Editing a minibinder against Collimonas plastocyanin

The target was plastocyanin from Collimonas, possibly a single domain of the full protein. Its binding site consisted mostly of loops, with nonpolar side chains lying among polar and charged ones.

Target sequence: MPGLPCRVGWRRRCIASALLLCACAGTMPEAGAGTQPVSHAIIIDGMKFSPEAIEVNAGDTVVWTNKDAFPHTVTAGNHSFDSKEIGSGRSWKFKATVKGVFPYICSFHPTMKGKLVVR

Starting binder, 76 residues: SREERKLKRKMKKLLKKFKKGMKIKEAYREEMRLKRKAMRLIRETENEEEKEKLEELLESFEEKFQEVYRERKKQQ

Computed backbone of the complex, before any changes:
């Protein structure tokens, strides 16, 4: 039966390979479209957090950049986050994953107050 | 109290030096040293009225230091 040997399942291998390539090309890039996390900037300058209060969505990133000649911290009142020392000219990134209201201070300068709201 | 008055004088002296051009990092180191002294006195003080006065002094000092620092930054 000479026509039967060409029916060995290797025809499906070629189709499977083509489908795999199509699947990779068609799906992976779109998984993140429209859901990219937003990055928010807070500037530490003049011993102040600017903006003093910020509202973000869970999953967003917040970046504090220290423009002062002194080190500062970003320390939540309930200690749910603590940057430790952010040196002059340095930045600290925080991914806000837990919803809530988080007053924070610089632990070196407790009169420096900020508030992070994660909705 | 005697310790409070001594601390207040040192704080005023630092702020004056800072206004006159003391190196910013040196002024910061001295501010931190005086704040640590203030915090120790607050911990050691049992009289609630005296503790409150020390806390007010510490807060006022920090605010004045920040004001001088902002003024120095504007001149640059």
């Amino acid at each position: 039966m000479p026509g039967l040997p060409c029916r060995v399942g290797w025809r499906r291998r070629c189709i499977a390979s083509a489908l795999l390539l199509c699947a990779c090309a068609g799906t992976m890039p779109e998984a993140g479209a429209g859901t990219q996390p937003v990055s928010h900037a807070i500037i530490i300058d003049g011993m102040k957090f600017s903006p003093e209060a910020i509202e973000v969505n869970a999953g967003d990133t917040v970046v504090w950049t220290n423009k002062d000649a002194f080190p500062h911290t970003v320390t939540a009142g309930n200690h749910s986050f603590d940057s430790k020392e952010i040196g002059s000219g340095r930045s600290w990134k925080f991914k806000a994953t837990v919803k809530g209201v988080f007053p924070y201070i610089c632990s070196f300068h407790p009169t420096m107050k900020g508030k992070l709201v994660v909705r | 109290s005697r310790e409070e008055r001594k601390l207040k004088r040192k704080m005023k002296k630092l702020l004056k030096k800072f206004k006159k051009g003391m190196k910013i990092k040196e002024a910061y180191r001295e501010e931190m040293r005086l704040k640590r002294k203030a915090m120790r006195l607050i911990r050691e003080t049992e009289n609630e009225e005296e503790k409150e006065k020390l806390e007010e002094l510490l807060e006022s000092f920090e605010e004045k230091f920040q004001e001088v620092y902002r003024e120095r930054k504007k001149q640059q």

The binder met this surface with its second and third helices. Helix 2 faced the target's F70, P71, F108 and H109, while helix 3 ran from the target's T111 across M47 toward D45 and D68. Each candidate carried one edit and was compared with the reference, meaning the best design up to that point. All structures and binding outcomes described here were computed, and none was measured.

The first candidate carried E62N in helix 3, where the glutamate lay against the target's H109 and T111 and hydrogen-bonded to T111. The edit was expected to hurt badly. The binder could no longer be placed reliably, so there were no new contacts to read. Asparagine is both shorter and uncharged, and this candidate alone could not separate those effects.

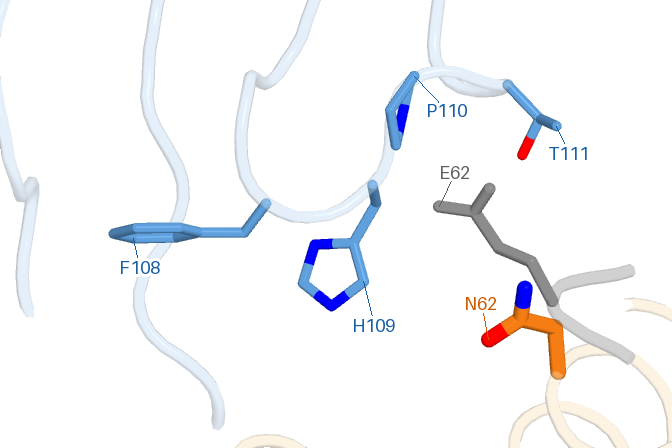
E62N beside target F108, H109, P110 and T111, with the old side chain gray, the new one orange and target residues blue. In every panel, a dashed line is a polar contact in that particular model; some don't hold up in repeat predictions, and the text doesn't count them.

In helix 2, K35Q replaced a lysine that hydrogen-bonded to the backbone of target F108. This was expected to hurt. Glutamine kept the bond and also rested against F108, and binder E31 gained a hydrogen bond to target H109, but binder E62 lost its packing on target T111. That loss, or the missing positive charge, may have outweighed the gains.

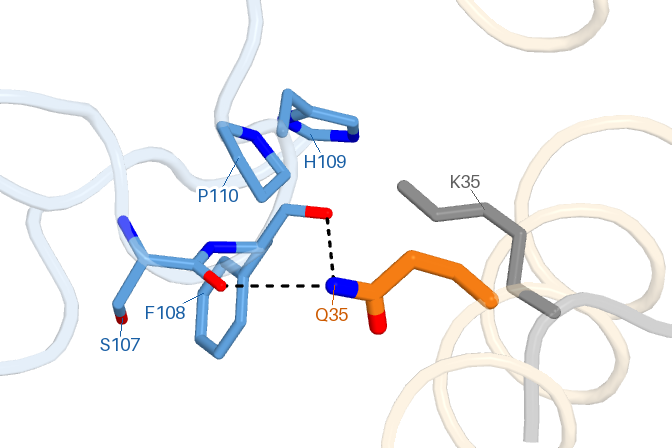
K35Q with target residues S107, F108, H109 and P110.

E62W put a large aromatic ring in place of the glutamate that touched target H109 and T111. The change was expected to hurt binding. Tryptophan lay against target P110 and T111, without the H109 contact or the hydrogen bond to T111. Nonpolar bulk was apparently a poor substitute for the carboxylate.

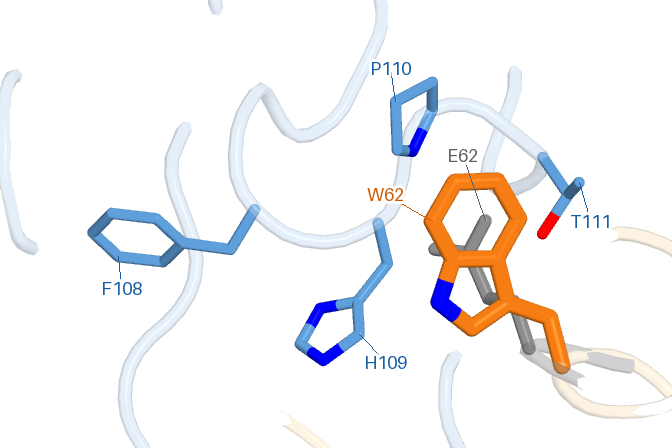
E62W beside the target loop from F108 to T111.

Y69V changed a helix 3 tyrosine that touched target G46, M47, D68 and F70 and hydrogen-bonded to D68 and the backbone of A69. It was expected to hurt severely, and no dependable binding arrangement emerged. Valine probably could not span the surface covered by the ring, and it has no hydroxyl to offer those polar partners.

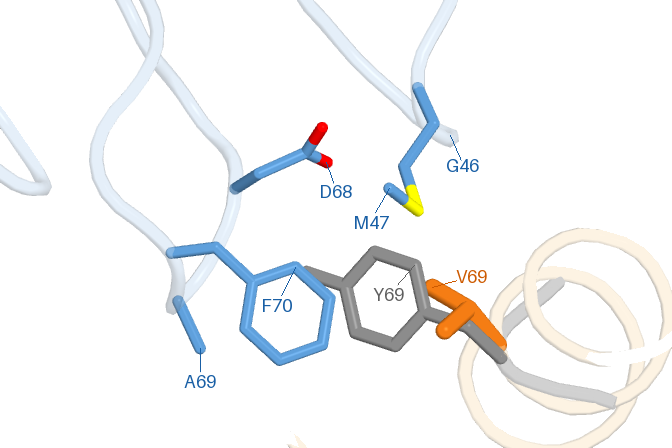
Y69V laid onto the earlier design's pose, with target G46, M47, D68, A69 and F70.

M32V shortened a helix 2 methionine that only grazed target F108. The edit was expected to hurt. Valine made no consistent contact with the target. Perhaps even that light touch mattered, or perhaps the helix disliked valine, which branches close to the backbone; the contacts did not settle it.

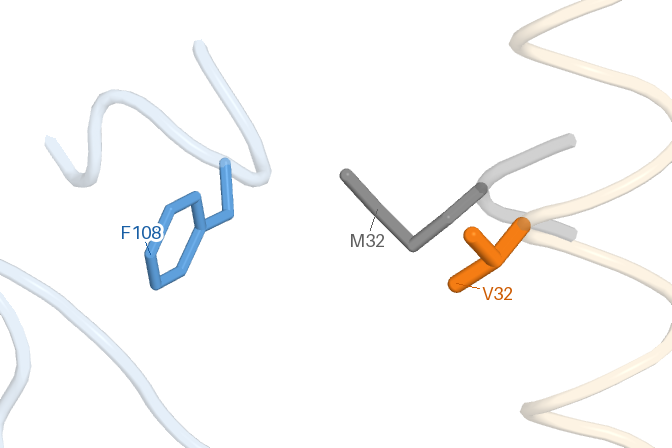
M32V next to target F108.

E62Q exchanged the acid for an amide of the same length, at the position that lay on target H109 and hydrogen-bonded to T111. The exchange was expected to hurt. Glutamine merely brushed target P110 and T111, and the hydrogen bond was gone. With the shape so nearly unchanged, the charged carboxylate looked like the important feature.

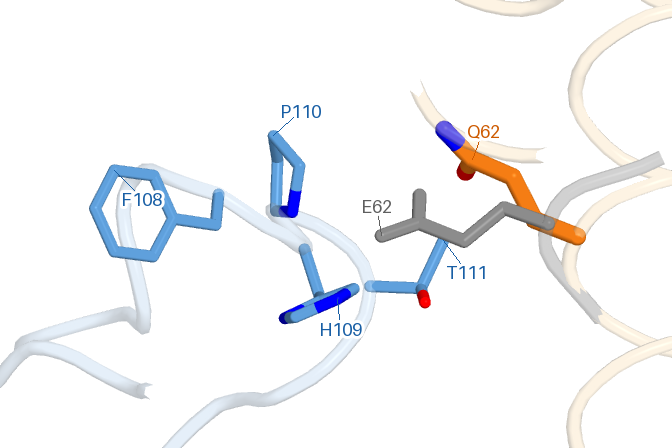
E62Q with target F108, H109, P110 and T111.

With E62I, a branched hydrocarbon took the glutamate's place against target H109 and T111. This was expected to hurt a great deal, and the binder's position on the target became uncertain. An isoleucine side chain cannot accept a hydrogen bond, which probably made it a poor neighbor for the threonine hydroxyl.

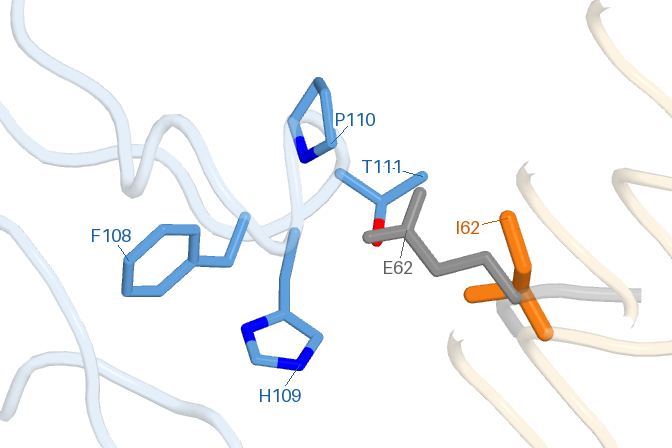
E62I alongside target residues F108 through T111.

Y28H put a smaller ring in helix 2, where tyrosine had rested on target F70, P71 and H109. The edit was expected to help greatly, and this candidate became the reference. Histidine kept F70 and P71 and touched target F108 instead of H109. Binder F18 now reached target F70, binder I24 reached target A69, and binder E31 hydrogen-bonded to H109, although binder Y69 lost target G46. The smaller ring may have let the surrounding side chains settle closer to the loops.

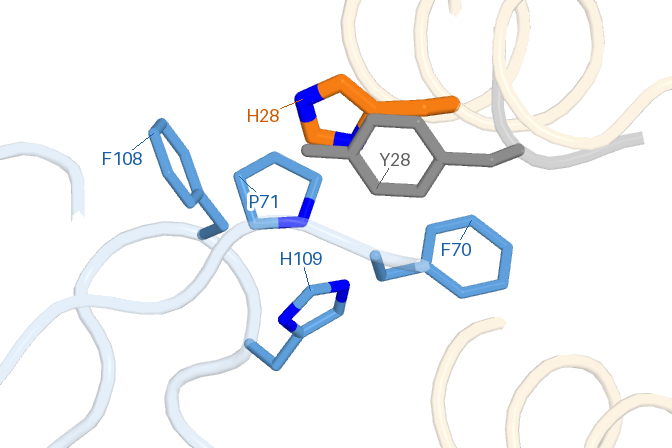
Y28H among target F70, P71, F108 and H109.

On that background, K35M removed the charged amine that bonded to the backbone of target F108. It was expected to hurt badly. Methionine only skimmed target P110. Binder H28 gained a hydrogen bond to target H109 and binder F65 met target M47, but binder F18, I24 and H28 lost their contacts with target F70, A69 and F108, respectively. The lysine's bond may have helped hold helix 2 in position.

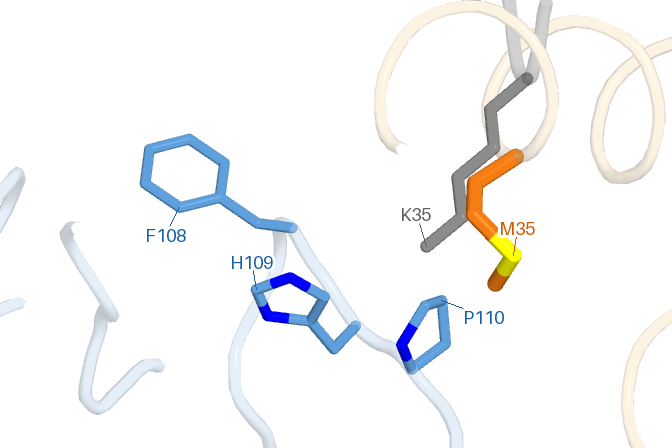
K35M near target F108, H109 and P110.

E62D shortened the acid by one carbon. In the reference, the glutamate touched target H109 and T111 and hydrogen-bonded to both the side chain and backbone of T111. The edit was expected to help and was carried forward with Y28H. Aspartate kept all those interactions, while binder E59 and E63 came against T111 and binder R70 bonded to the backbone of target M47. Keeping the charge on a shorter side chain probably drew helix 3 closer.

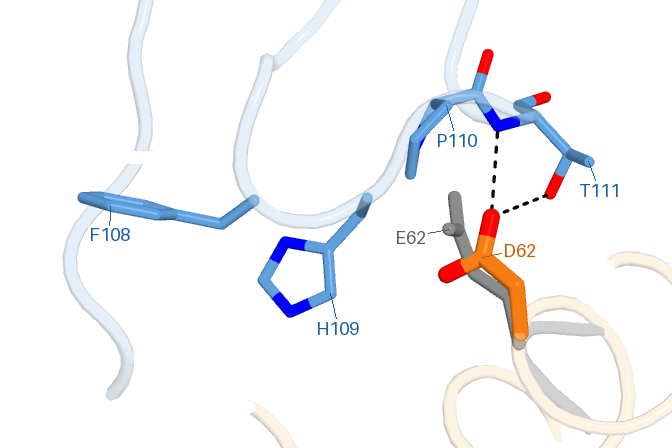
E62D, with the old binder laid onto the new pose, beside target F108 through T111.

K35R kept the positive charge but enlarged the group that had bonded to the backbone of target F108. Against the new reference, it was expected to hurt. Arginine lay on target P110 without making that bond. Binder D62 lost target H109 and its bond to the T111 backbone, and binder E59 also left T111. Charge alone seemed insufficient, with lysine's geometry likely mattering too.

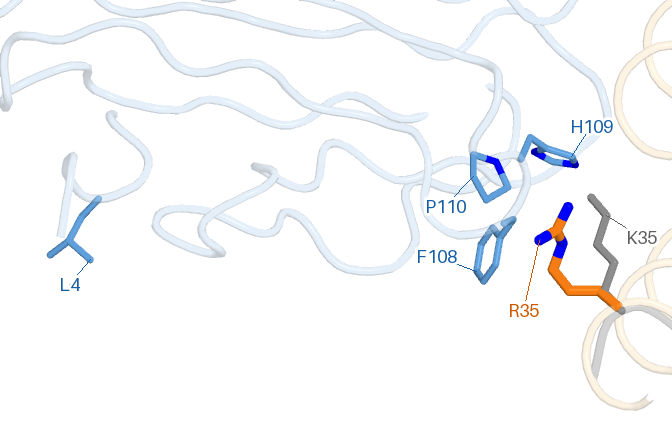
K35R with target L4, F108, H109 and P110.

Near the end of helix 3, K73H replaced a lysine that formed salt bridges with target D45 and D68 and touched G46. This change was expected to hurt. Histidine made only a hydrogen bond to D45. Being shorter and mostly neutral, it was presumably a poorer match for the neighboring acids.

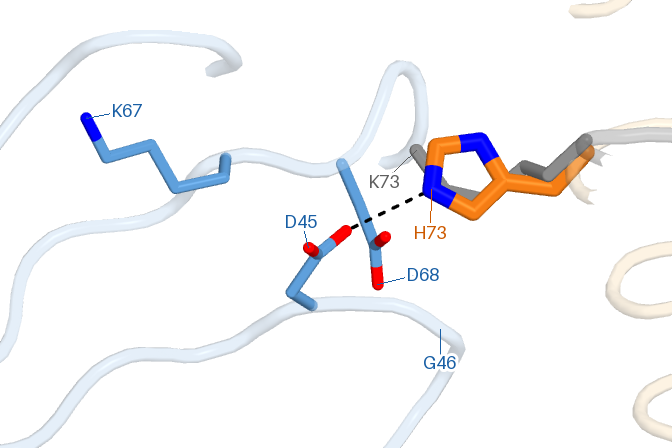
K73H near target D45, G46, K67 and D68.

Y69I substituted isoleucine for the tyrosine that covered target M47, D68 and F70 and bonded to D68 and the A69 backbone. The substitution was expected to hurt severely. As with valine, no trustworthy complex was obtained. Both results suggested a need for tyrosine's ring, its hydroxyl or both.

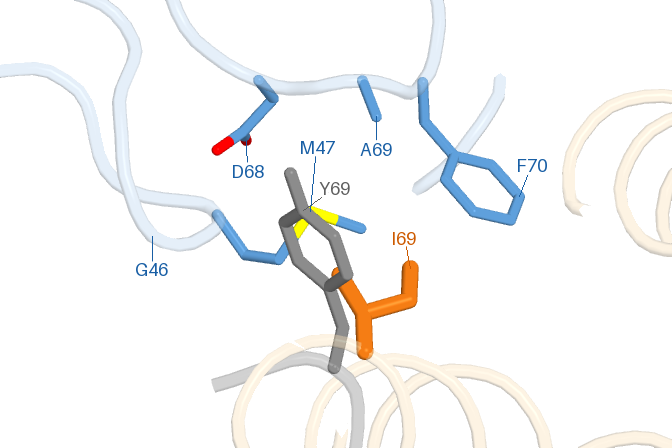
Y69I among target G46, M47, D68, A69 and F70.

F65Y added a hydroxyl to the helix 3 phenylalanine that sat against target F70. Small as it was, the addition was expected to hurt badly. Tyrosine lay on target M47 instead, and binder F18, I24 and H28 lost target F70, A69 and F108, respectively. The hydroxyl found no hydrogen-bond partner on the target and may have disturbed a snug nonpolar patch.

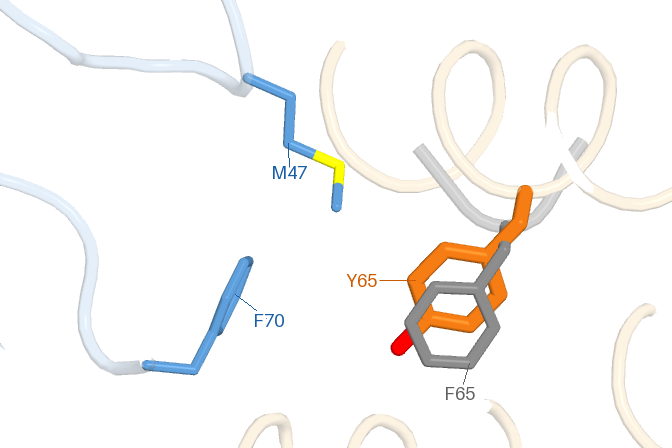
F65Y with target M47 and F70.

D62V put a small nonpolar residue where aspartate touched target H109 and bonded to the side chain and backbone of T111. It was expected to hurt greatly, leaving the binder without a credible placement. Like the asparagine result, this suggested that a short side chain was useful here only when it carried the acid.

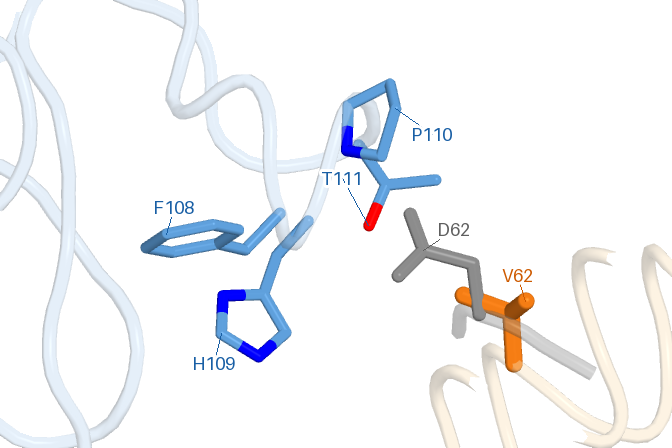
D62V beside target F108, H109, P110 and T111.

In helix 2, E31M replaced the glutamate that hydrogen-bonded to target H109. The edit was expected to hurt a great deal. Methionine hardly reached H109. Binder H28 took up a bond to that histidine and binder F65 met target M47, but binder F18, I24 and H28 lost target F70, A69 and P71, respectively. The glutamate's bond probably supported the packing around it.

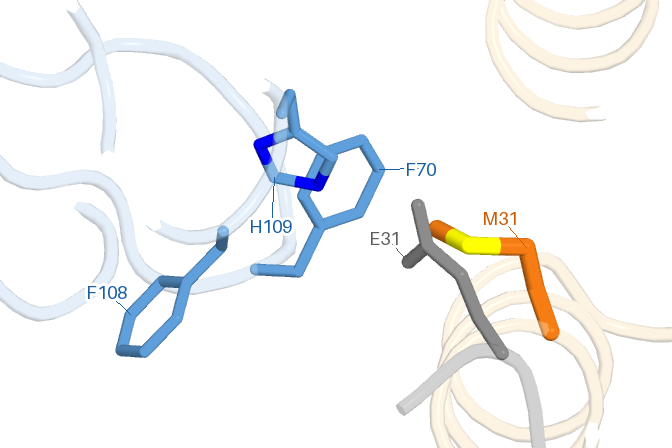
E31M near target F70, F108 and H109.

A27Y enlarged a helix 2 alanine that lightly touched target F70. This was expected to hurt badly. Tyrosine did pack against F70, and binder F65 gained target M47 and H109, but binder E59 lost target T111 and binder K73 lost target G46. The added bulk may have pushed helix 3 out of its preferred position.

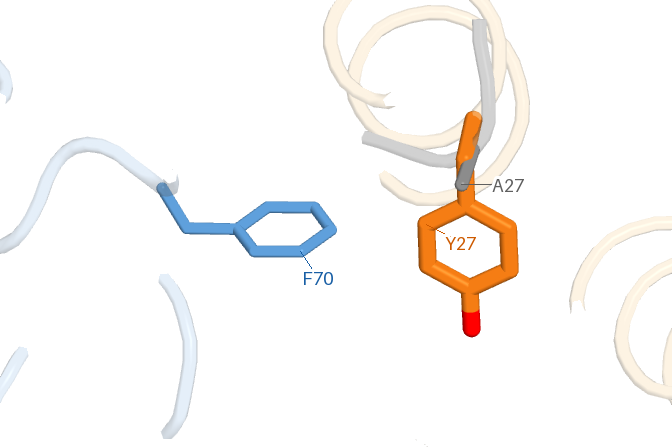
A27Y next to target F70.

R29T changed a helix 2 arginine with no persistent contact with the target. It was expected to make little difference, and the reference was kept. Threonine made no lasting contact either, consistent with a position outside the interface.

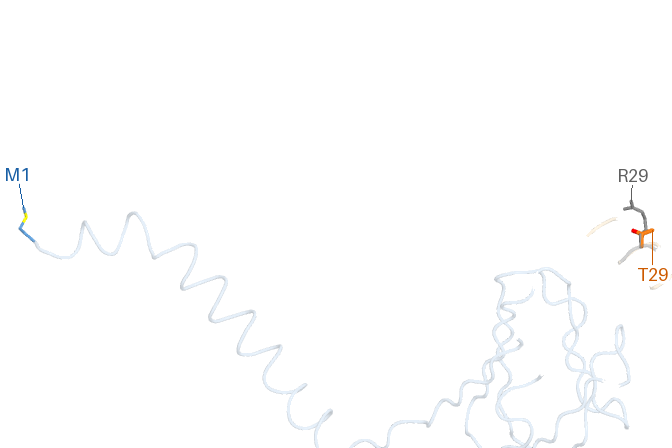
R29T shown with target M1.

I24Y placed an aromatic ring where a helix 2 isoleucine lay against target A69 and F70. The edit was expected neither to help nor to hurt appreciably, and it was not adopted. Tyrosine kept both contacts, although binder K73 lost its salt bridge to target D68. This position seemed to have room for a larger side chain.

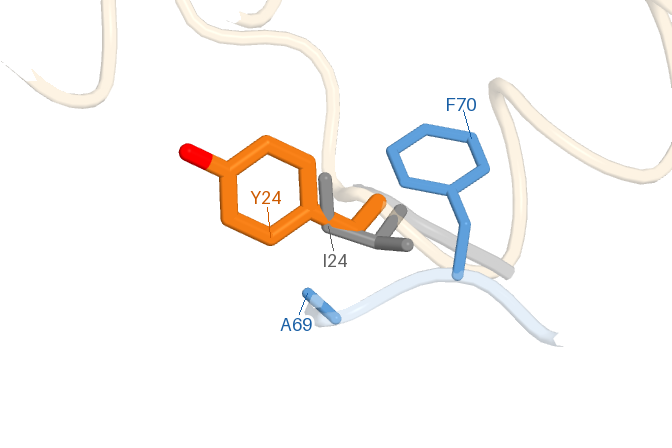
I24Y beside target A69 and F70.

The best design overall combined Y28H and E62D. Together they were expected to help greatly relative to the start, and the interface was predicted with confidence.

Final binder sequence: SREERKLKRKMKKLLKKFKKGMKIKEAHREEMRLKRKAMRLIRETENEEEKEKLEELLESFDEKFQEVYRERKKQQ

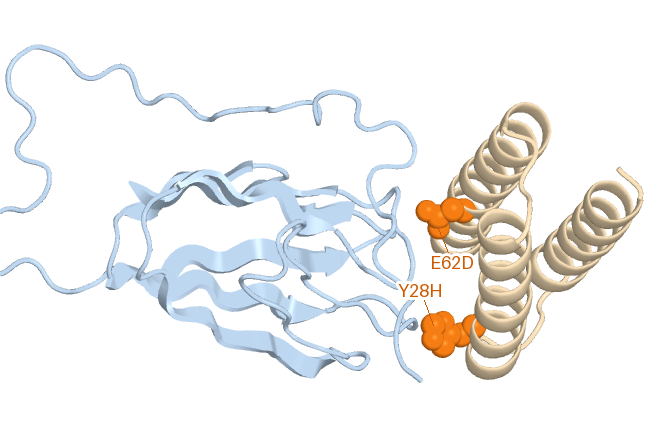
The whole final complex, with the target pale blue, the binder pale orange and the changed side chains, H28 and D62, as orange spheres.

The predictions favored a binder that fitted closely around the target's F70 and made polar contacts on either side of it. Binder F18, I24, H28, F65 and Y69 surrounded that ring. Histidine was preferred to tyrosine at binder position 28, phenylalanine to tyrosine at 65 and alanine to tyrosine at 27, whereas position 24 accepted isoleucine or tyrosine. Toward the target loop from F108 to T111, the favored binder residues were an acid at 62, preferably aspartate, glutamate at 31, methionine at 32 and lysine at 35. Toward the target's D45 and D68, they were tyrosine at 69, for packing and hydrogen bonds, and lysine at 73, for salt bridges. Binder Q66 and R70 also made hydrogen bonds in the final model, though neither was varied.

The predictions argued against neutral residues at binder position 62, branched aliphatic residues at 69, extra bulk at 27 or 65, and methionine in place of the hydrogen-bonding side chains at 31 and 35. The edits they favored both made a side chain smaller while keeping its essential chemistry, a ring at 28 and a carboxylate at 62, which appeared to let neighboring residues reach the target.